Biochemist: The target's only tryptophan sits on a strand within the binding site. What surrounds it?

Structural biologist: Hydrophobic strand residues, with charged side chains nearby. The protein is a GntR family DNA-binding transcriptional regulator from Streptosporangiaceae, possibly just one domain. All structures and binding outcomes here are computed, and none has been measured.

Biochemist: The target sequence is: MRDIADLLRIAVDIPLVVRRHLVVLDGHPAATADSYIPAHLVEGTRIARPEKIPGGVHAALAEILGAPLTRAVETLVARMPTLVETETLQLLPGTPVVELVRTIHAGDRPVEVTAWLFDASRHRFVYDVPMD

The starting 70-residue minibinder, our baseline, is: MKKGLKVELLGVTPESTIRVKDEVYLIVLEEDEDEDEDEDDDGLKERVLRRQRAEYEVSPEIKDVLAIIN

Predicted complex (target, then binder):
């Protein structure tokens, strides 16, 4: 949690809206995603409610801020799960996870962090990289 | 043109059901001084001020798990 506040460049006592998701395929948990946004940026908006956002959270956030989202920083770590993570994703013993943390910026300002946790046995990670 | 990471969920068929369980919280992080000395994650805990829940289904045609929550 201090890492989230550090990534957002905020004090730890600043309220956050957290959008927490569990993705379930055919009754089996596959991934979690926790999205963190400083509350004052989105209070009273649909982002602060548990409903699907047409056009996506990032487009809605850019509209609310009146500024484009310009940069994303993504880090991936493959690791063994904690006990809580094993229970949440119903992992078989020895199943690793991939943690993806994405920080979105408007200009130089970090405005949203999403932390994904994937069952590594059930996902393929694909990069499409243009080569100039 | 924006390119980047896609995460494919394996084992999806046209007959599959993909459900998303959502929770939205208003939280405050605070120092965890009084709770527990056995493990210091980062010395912080979440204080939940408000909680709301929803659940919905998404199309199994979704190719990118990252797009599911947007």
């Amino acid at each position: 949690m201090r890492d989230i506040a550090d990534l957002l460049r905020i004090a730890v006592d600043i309220p956050l809206v957290v959008r927490r998701h569990l993705v379930v395929l055919d009754g089996h948990p596959a991934a979690t995603a926790d999205s963190y946004i400083p509350a004052h940026l989105v209070e009273g908006t649909r982002i602060a409610r548990p409903e699907k956002i047409p056009g996506g959270v990032h487009a809605a956030l850019a509209e609310i801020l009146g500024a484009p989202l310009t940069r994303a920083v993504e880090t991936l770590v493959a690791r063994m799960p904690t006990l809580v993570e094993t229970e949440t994703l119903q992992l078989l013993p020895g199943t690793p996870v991939v943690e993806l943390v994405r920080t979105i910026h408007a200009g130089d300002r970090p405005v949203e962090v999403t932390a994904w946790l994937f069952d590594a046995s059930r996902h393929r990670f694909v990069y499409d990289v243009p080569m100039d | 043109m924006k390119k980047g990471l896609k995460v494919e969920l394996l084992g999806v068929t046209p007959e599959s059901t993909i459900r998303v369980k959502d929770e939205v919280y208003l939280i405050v992080l605070e120092e965890d001084e009084d709770e527990d000395e056995d493990e210091d994650d980062d010395g912080l805990k979440e204080r939940v001020l408000r909680r709301q829940r929803a659940e919905y289904e998404v199309s199994p045609e979704i190719k990118d798990v990252l797009a599911i929550i947007n």

How do they meet?

Structural biologist: The binder's first strand pairs with the target around R124 and V126, and its second runs along target L16 to V24. Its helix covers the tryptophan, W116.

Biochemist: Does mutating the binder with K3->V/S16->Y leave binding unchanged?

Structural biologist: No, predicted binding goes down, so the baseline stays. Both sit in loops. Valine, like lysine, only grazes the target. Tyrosine trades serine's hydrogen bond to target D26 for packing against target L25, possibly a poor exchange.

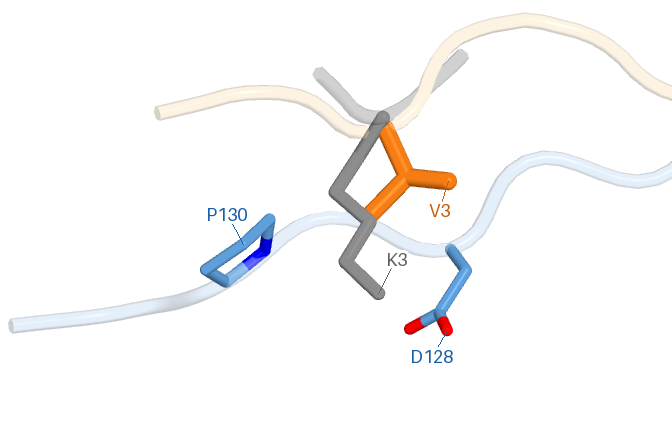
K3->V near target D128 and P130, with the old side chain gray, the new one orange and target residues blue. Each close-up shows one of several predicted models, with close polar atoms joined by dashes; the text counts only contacts that most of the models share.

Biochemist: Would it bind better or worse after S16->Y/R53->P?

Structural biologist: Worse, the prediction says. Tyrosine rests against target L25 and D26, again without the hydrogen bond. Position 53 hardly reaches the target, but proline could disturb the binder's third strand.

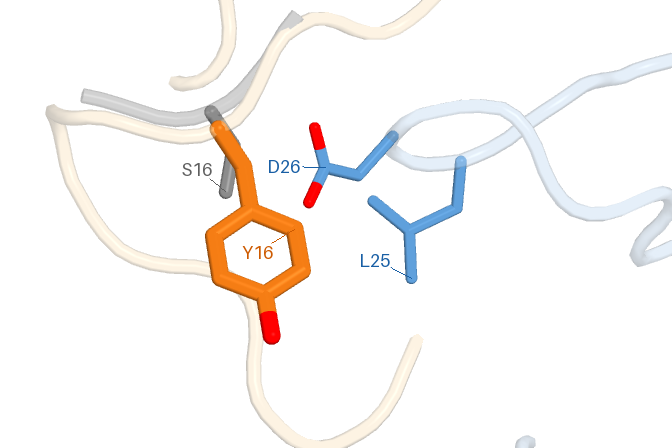
S16->Y beside target L25 and D26.

Biochemist: Is V7->N/T17->H/E23->L expected to increase affinity?

Structural biologist: No; a large decrease is expected, with no reliable placement of the binder. V7, on the first strand, normally nestles against target F118, H123 and F125, a largely aromatic patch that probably suits polar asparagine badly. T17 and E23 bond through their backbones to target D26 and R20, and their replacements may contribute too.

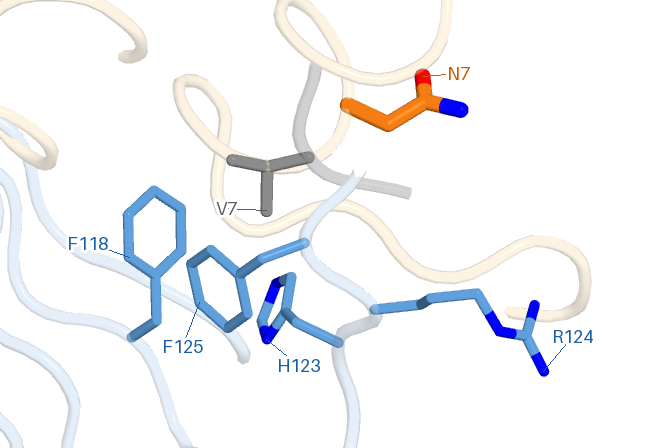
V7->N, laid onto the earlier pose, with target F118, H123, R124 and F125.

Biochemist: Does V7->Q/T17->L/R19->M leave binding unchanged?

Structural biologist: No, modelled binding falls sharply, and the pose is again uncertain. Binder R19 normally pairs its backbone with target V24, which methionine could also do. A polar amide at 7 is the likelier problem, although both trials also change 17.

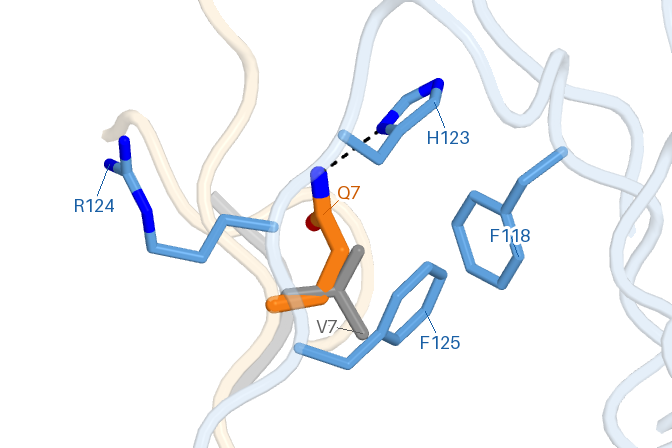
V7->Q with target F118, H123, R124 and F125.

Biochemist: Better or worse after K3->Y/K6->Y/T17->W?

Structural biologist: Worse, as computed. Position 3 loses its faint contact. Y6 keeps the backbone pairing with target V126 and adds packing, while W17 keeps its bonds to target D26 and leans on D26 and G27. The extra contact brings no net benefit, for unclear reasons.

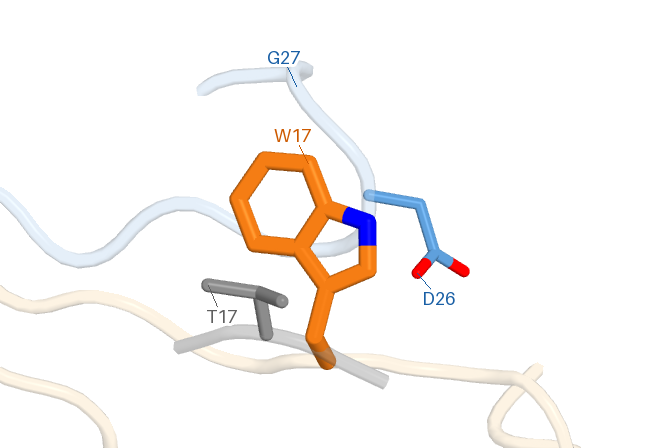
T17->W against target D26 and G27.

Biochemist: Should V24->H/E46->V/I69->V increase affinity?

Structural biologist: No; little change is expected, and the baseline stands. On the second strand, histidine keeps valine's contacts with target R19, R49 and P50, but not A48. In the helix, V69 still meets target H21, A33 and W116. Losing E46's salt bridge to target R20 seems tolerable in this combination.

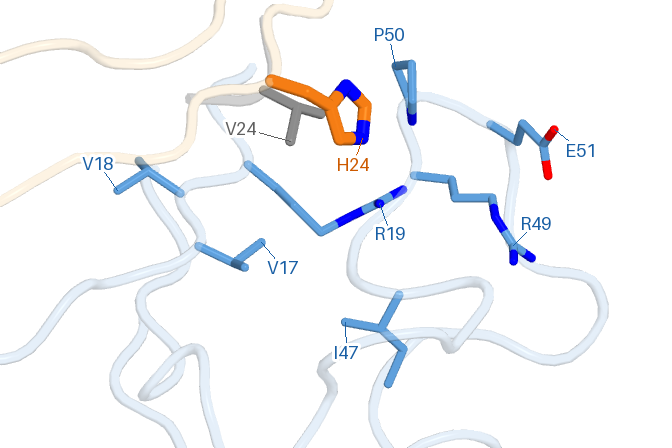
V24->H near target R19, R49 and P50.

Biochemist: Does the trial with T17->N/Y25->L/R50->T leave binding unchanged?

Structural biologist: No, predicted binding goes up greatly, and this becomes the baseline. N17 preserves the backbone bonds to target D26. Like tyrosine, leucine at 25 pairs with target V18 and packs against V18 and R20. Position 50 has no lasting contact either way, while binder I69 newly reaches target V23. Leucine may fit more neatly, but such similar contacts don't explain the gain or single out a mutation.

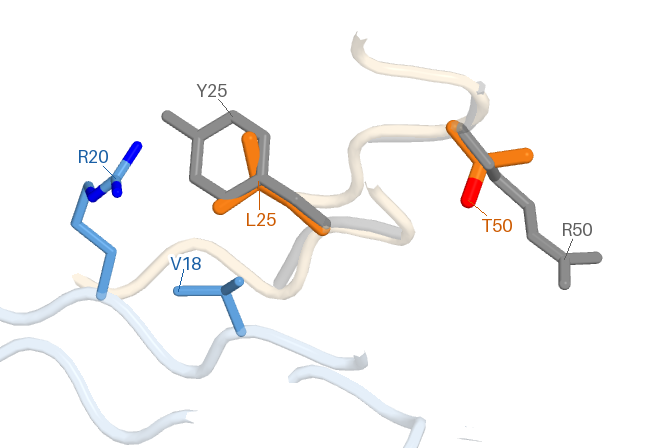
Y25->L and R50->T, with target V18 and R20.

Biochemist: From that baseline, better or worse after K3->N/D41->E?

Structural biologist: Neither, it should be similar, so we don't keep them. Asparagine gives up the contact K3 now makes with target P130, and loop position 41 has no steady partner with either acid. Both look peripheral.

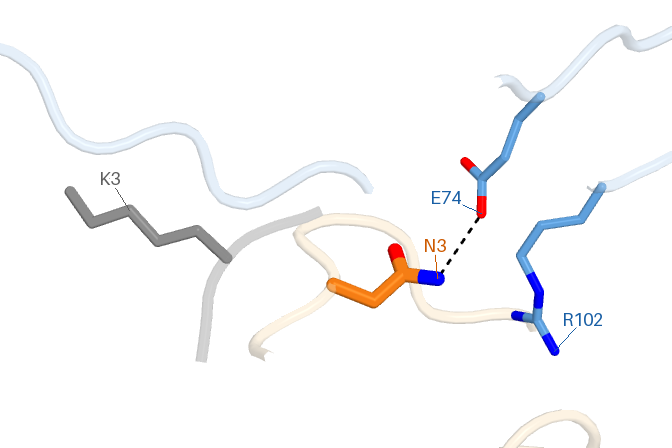
K3->N near target E74 and R102, with the old binder laid onto the new pose.

Biochemist: Is E8->P/I18->R/Y56->F expected to raise affinity?

Structural biologist: No; a steep drop is expected. E8 holds target R124 through backbone pairing and a salt bridge. Proline has neither an amide hydrogen nor a charge, and both interactions vanish, along with neighbouring L10's hold on target R122. That probably outweighs R18 now resting on target L25 and F56 adding target E51 to its K52 contact.

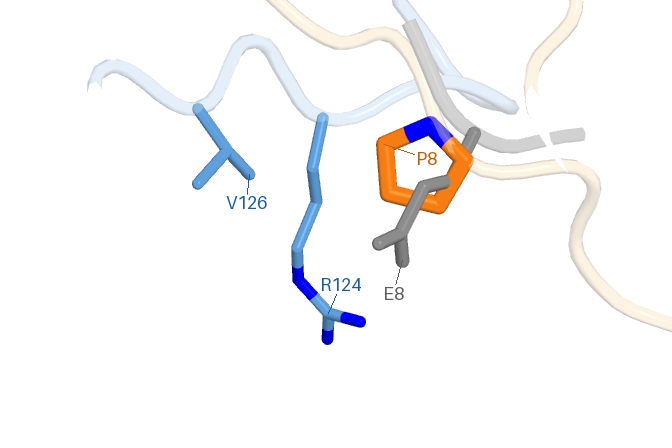
E8->P beside target R124 and V126.

Biochemist: Does K2->S/L10->E/L29->G leave binding unchanged?

Structural biologist: No, computed binding goes down. Position 2 has little contact to lose. E10 gains a salt bridge to target R124 as E8 loses its own, so the acids may compete. G29 keeps its backbone bond but loses leucine's packing against target M1, V12 and L16, another plausible cost.

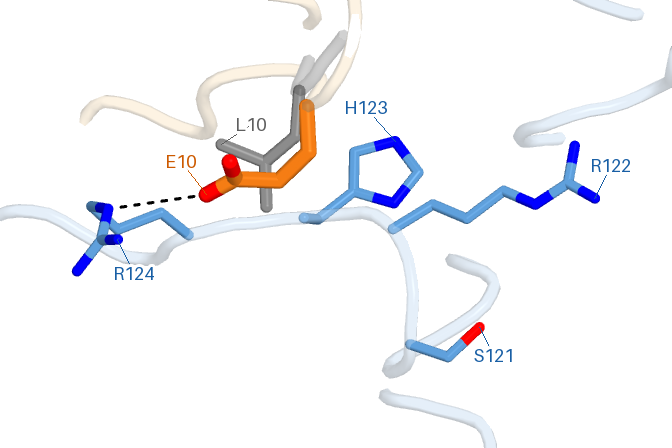
L10->E with target R122, H123 and R124.

Biochemist: Would L26->H/I69->T make it better or worse?

Structural biologist: Much worse, in the model. On the second strand, histidine reaches target V17 and A48, where leucine only brushes the surface. Threonine loses I69's grip on target H21, V23, A33 and W116. Since valine was tolerated earlier, I suspect this pocket needs a nonpolar side chain.

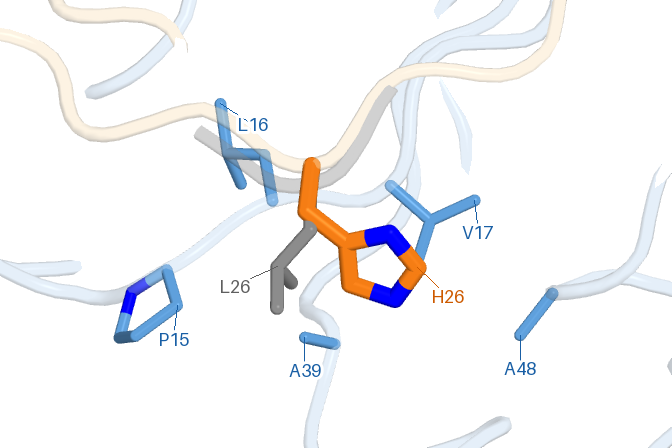
L26->H near target V17 and A48.

Biochemist: Is L9->G/R19->H expected to increase affinity?

Structural biologist: No; a decrease is expected. H19 keeps the backbone pairing with target V24. Glycine removes L9's packing against target L25 and H123 and may loosen the first strand.

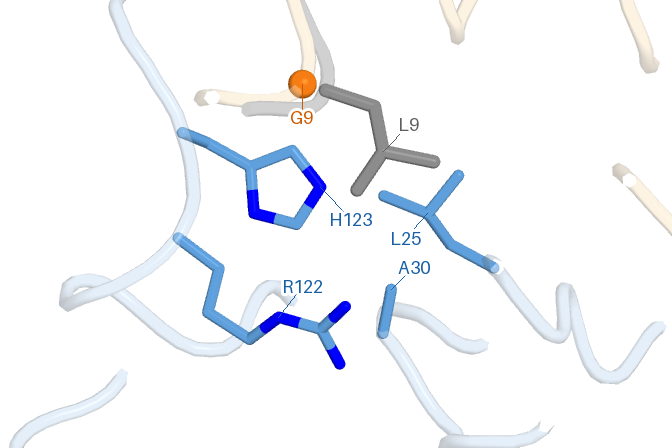
L9->G near target L25, R122 and H123.

Biochemist: Does L9->F/S16->V/L25->K leave binding unchanged?

Structural biologist: No, predicted binding weakens. F9 keeps leucine's partners and adds target V23, but V16 cannot make serine's hydrogen bond to target D26. K25 stops packing against target R20, and E46's salt bridge to that arginine disappears. Like charges may be repelling there.

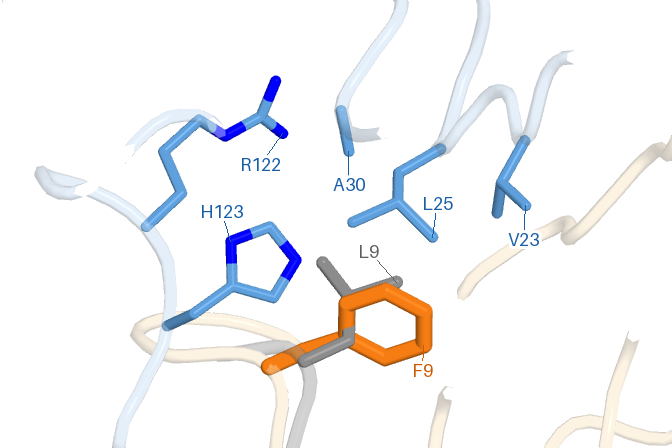
L9->F with target V23, L25 and H123.

Biochemist: Better or worse after N17->V/E46->F/Y56->D?

Structural biologist: Worse, by prediction. V17 retains the backbone bonds to target D26. F46 still touches target M1 but cannot form the R20 salt bridge, and D56 scarcely meets target K52 despite its opposite charge. Binder L25 also loses its packing, so the cost may be shared.

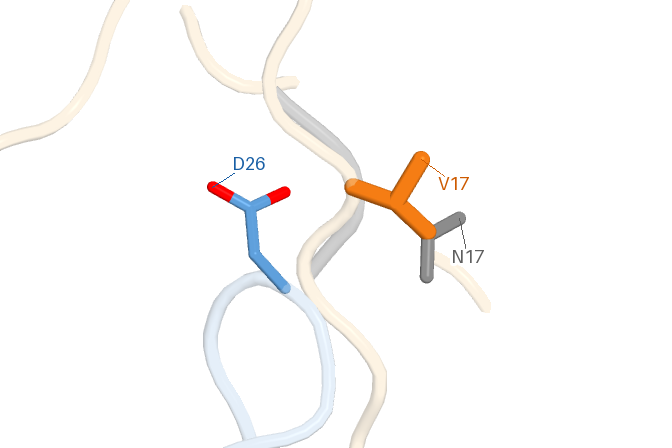
N17->V beside target D26.

Biochemist: Should E23->P/Y56->I increase affinity?

Structural biologist: No; a large decrease is expected, and no dependable pose emerges. E23 pairs its backbone with target R20, and proline probably breaks that strand pairing. Replacing Y56, which lies against target K52, could add to it.

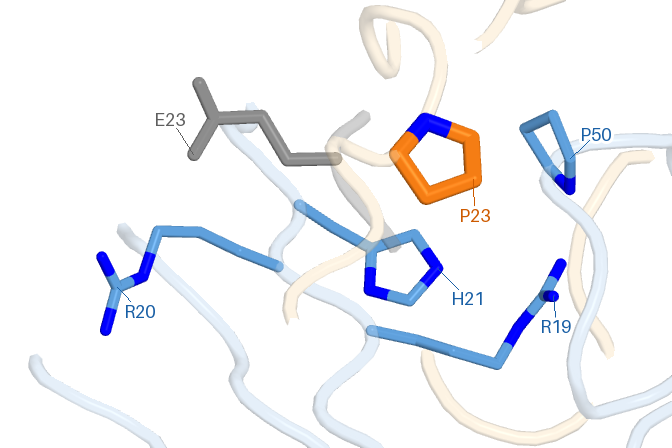
E23->P near target R19, R20 and H21.

Biochemist: Does L9->V/Y56->A leave binding unchanged?

Structural biologist: No, modelled binding goes down. Valine reaches target H123 but no longer L25, and alanine keeps only a trace of tyrosine's contact with target K52. Both seem too short.

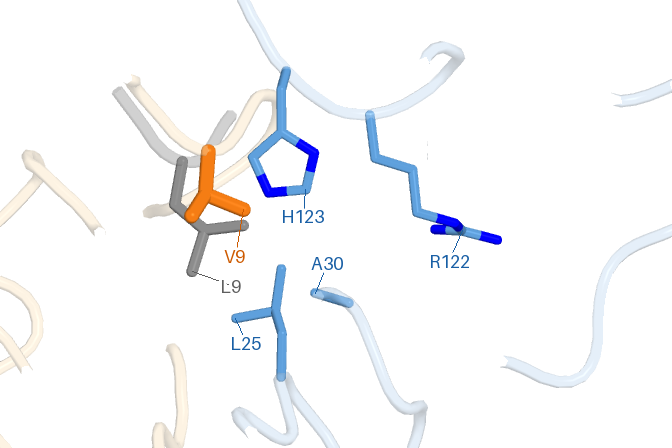
L9->V near target L25 and H123.

Biochemist: Would it bind better or worse with K21->I/R53->P/L66->I?

Structural biologist: Worse, the calculation suggests. I21 keeps lysine's pairing and packing with target L22, and P53 stays marginal, though it may strain its strand. In the helix, I66 holds target W116 but loses L100, perhaps because its branching sits closer to the backbone.

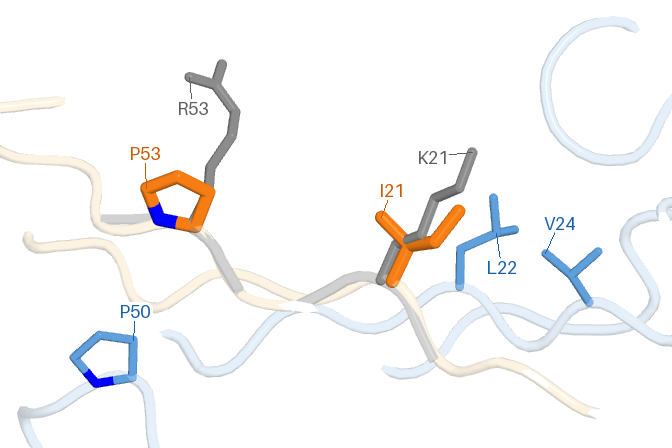
K21->I and R53->P, with target L22, V24 and P50.

Biochemist: Is D41->E/A54->G expected to increase affinity?

Structural biologist: Yes, an increase is expected, making this the baseline. E41 still has no steady partner, and G54, on the third strand, merely skims target P50 where alanine packs against it. Binder E8 gains packing on target R124, while D22 loses its hydrogen bond to target H21 and I69 its contact with target V23. D41->E appeared in an earlier neutral trial, which hints at the glycine, but the contacts give no clear reason.

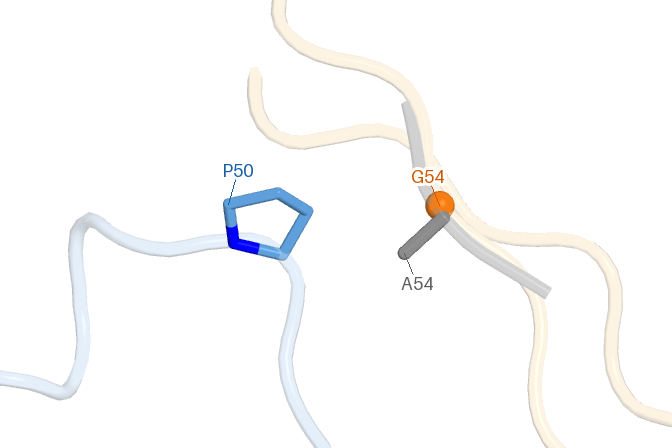
A54->G beside target P50.

Biochemist: Does L9->S/L66->V leave binding unchanged?

Structural biologist: No, predicted binding goes down. Serine swaps leucine's packing for a hydrogen bond to target H123. V66 loses target L100, and neighbouring V65 loses target W116. Thinner hydrophobic coverage is the likely cause.

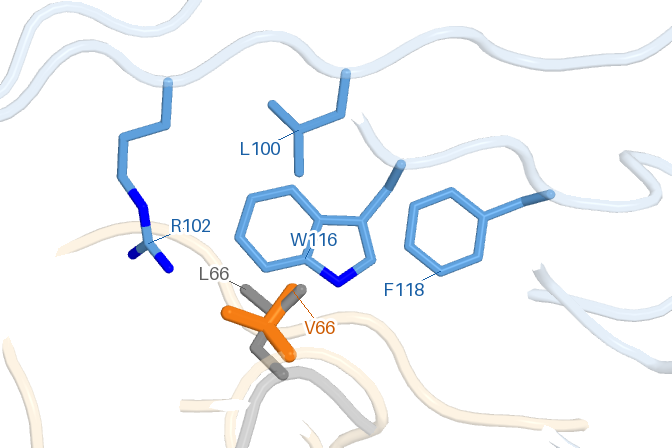
L66->V near target L100, W116 and F118.

Biochemist: Which design comes out best?

Structural biologist: The one carrying T17->N/Y25->L/D41->E/R50->T/A54->G, predicted to bind far better than the start, with a confidently modelled interface.

Its sequence is: MKKGLKVELLGVTPESNIRVKDEVLLIVLEEDEDEDEDEDEDGLKERVLTRQRGEYEVSPEIKDVLAIIN

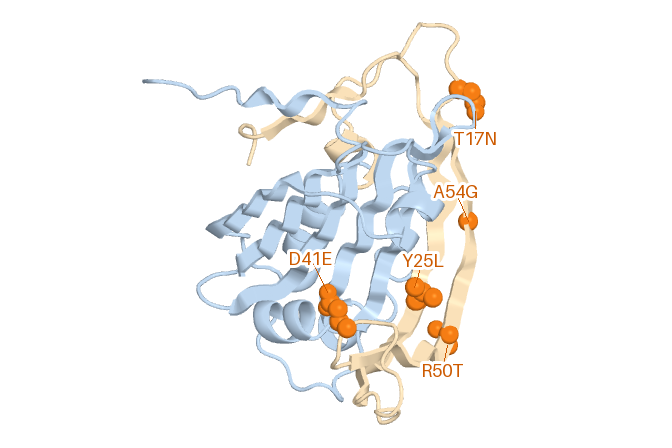
The final complex, with the target pale blue, the binder pale orange and the side chains that differ from the start as orange spheres.

Biochemist: So what does this target want from a binder?

Structural biologist: The predictions favor intact strand pairing, from binder positions 6 to 10 along target R122 to V126, and from 17 to 29 along target D26 back to V12. Avoid proline at 8 and 23.

They also favor hydrophobic packing: binder L5 and V7 against target F125 and its neighbours, L9 spanning target L25 and H123, leucines at 25 and 29, and V65, L66 and I69 around target W116. An aromatic at 56 covers target K52. Among polar contacts, keep binder E8 for target R124 and S16 for target D26.

Be wary of polar residues at 7 and 69, shorter ones at 9, isoleucine or valine at 66, and lysine at 25. Because the mutations come in groups, each of these preferences remains an inference.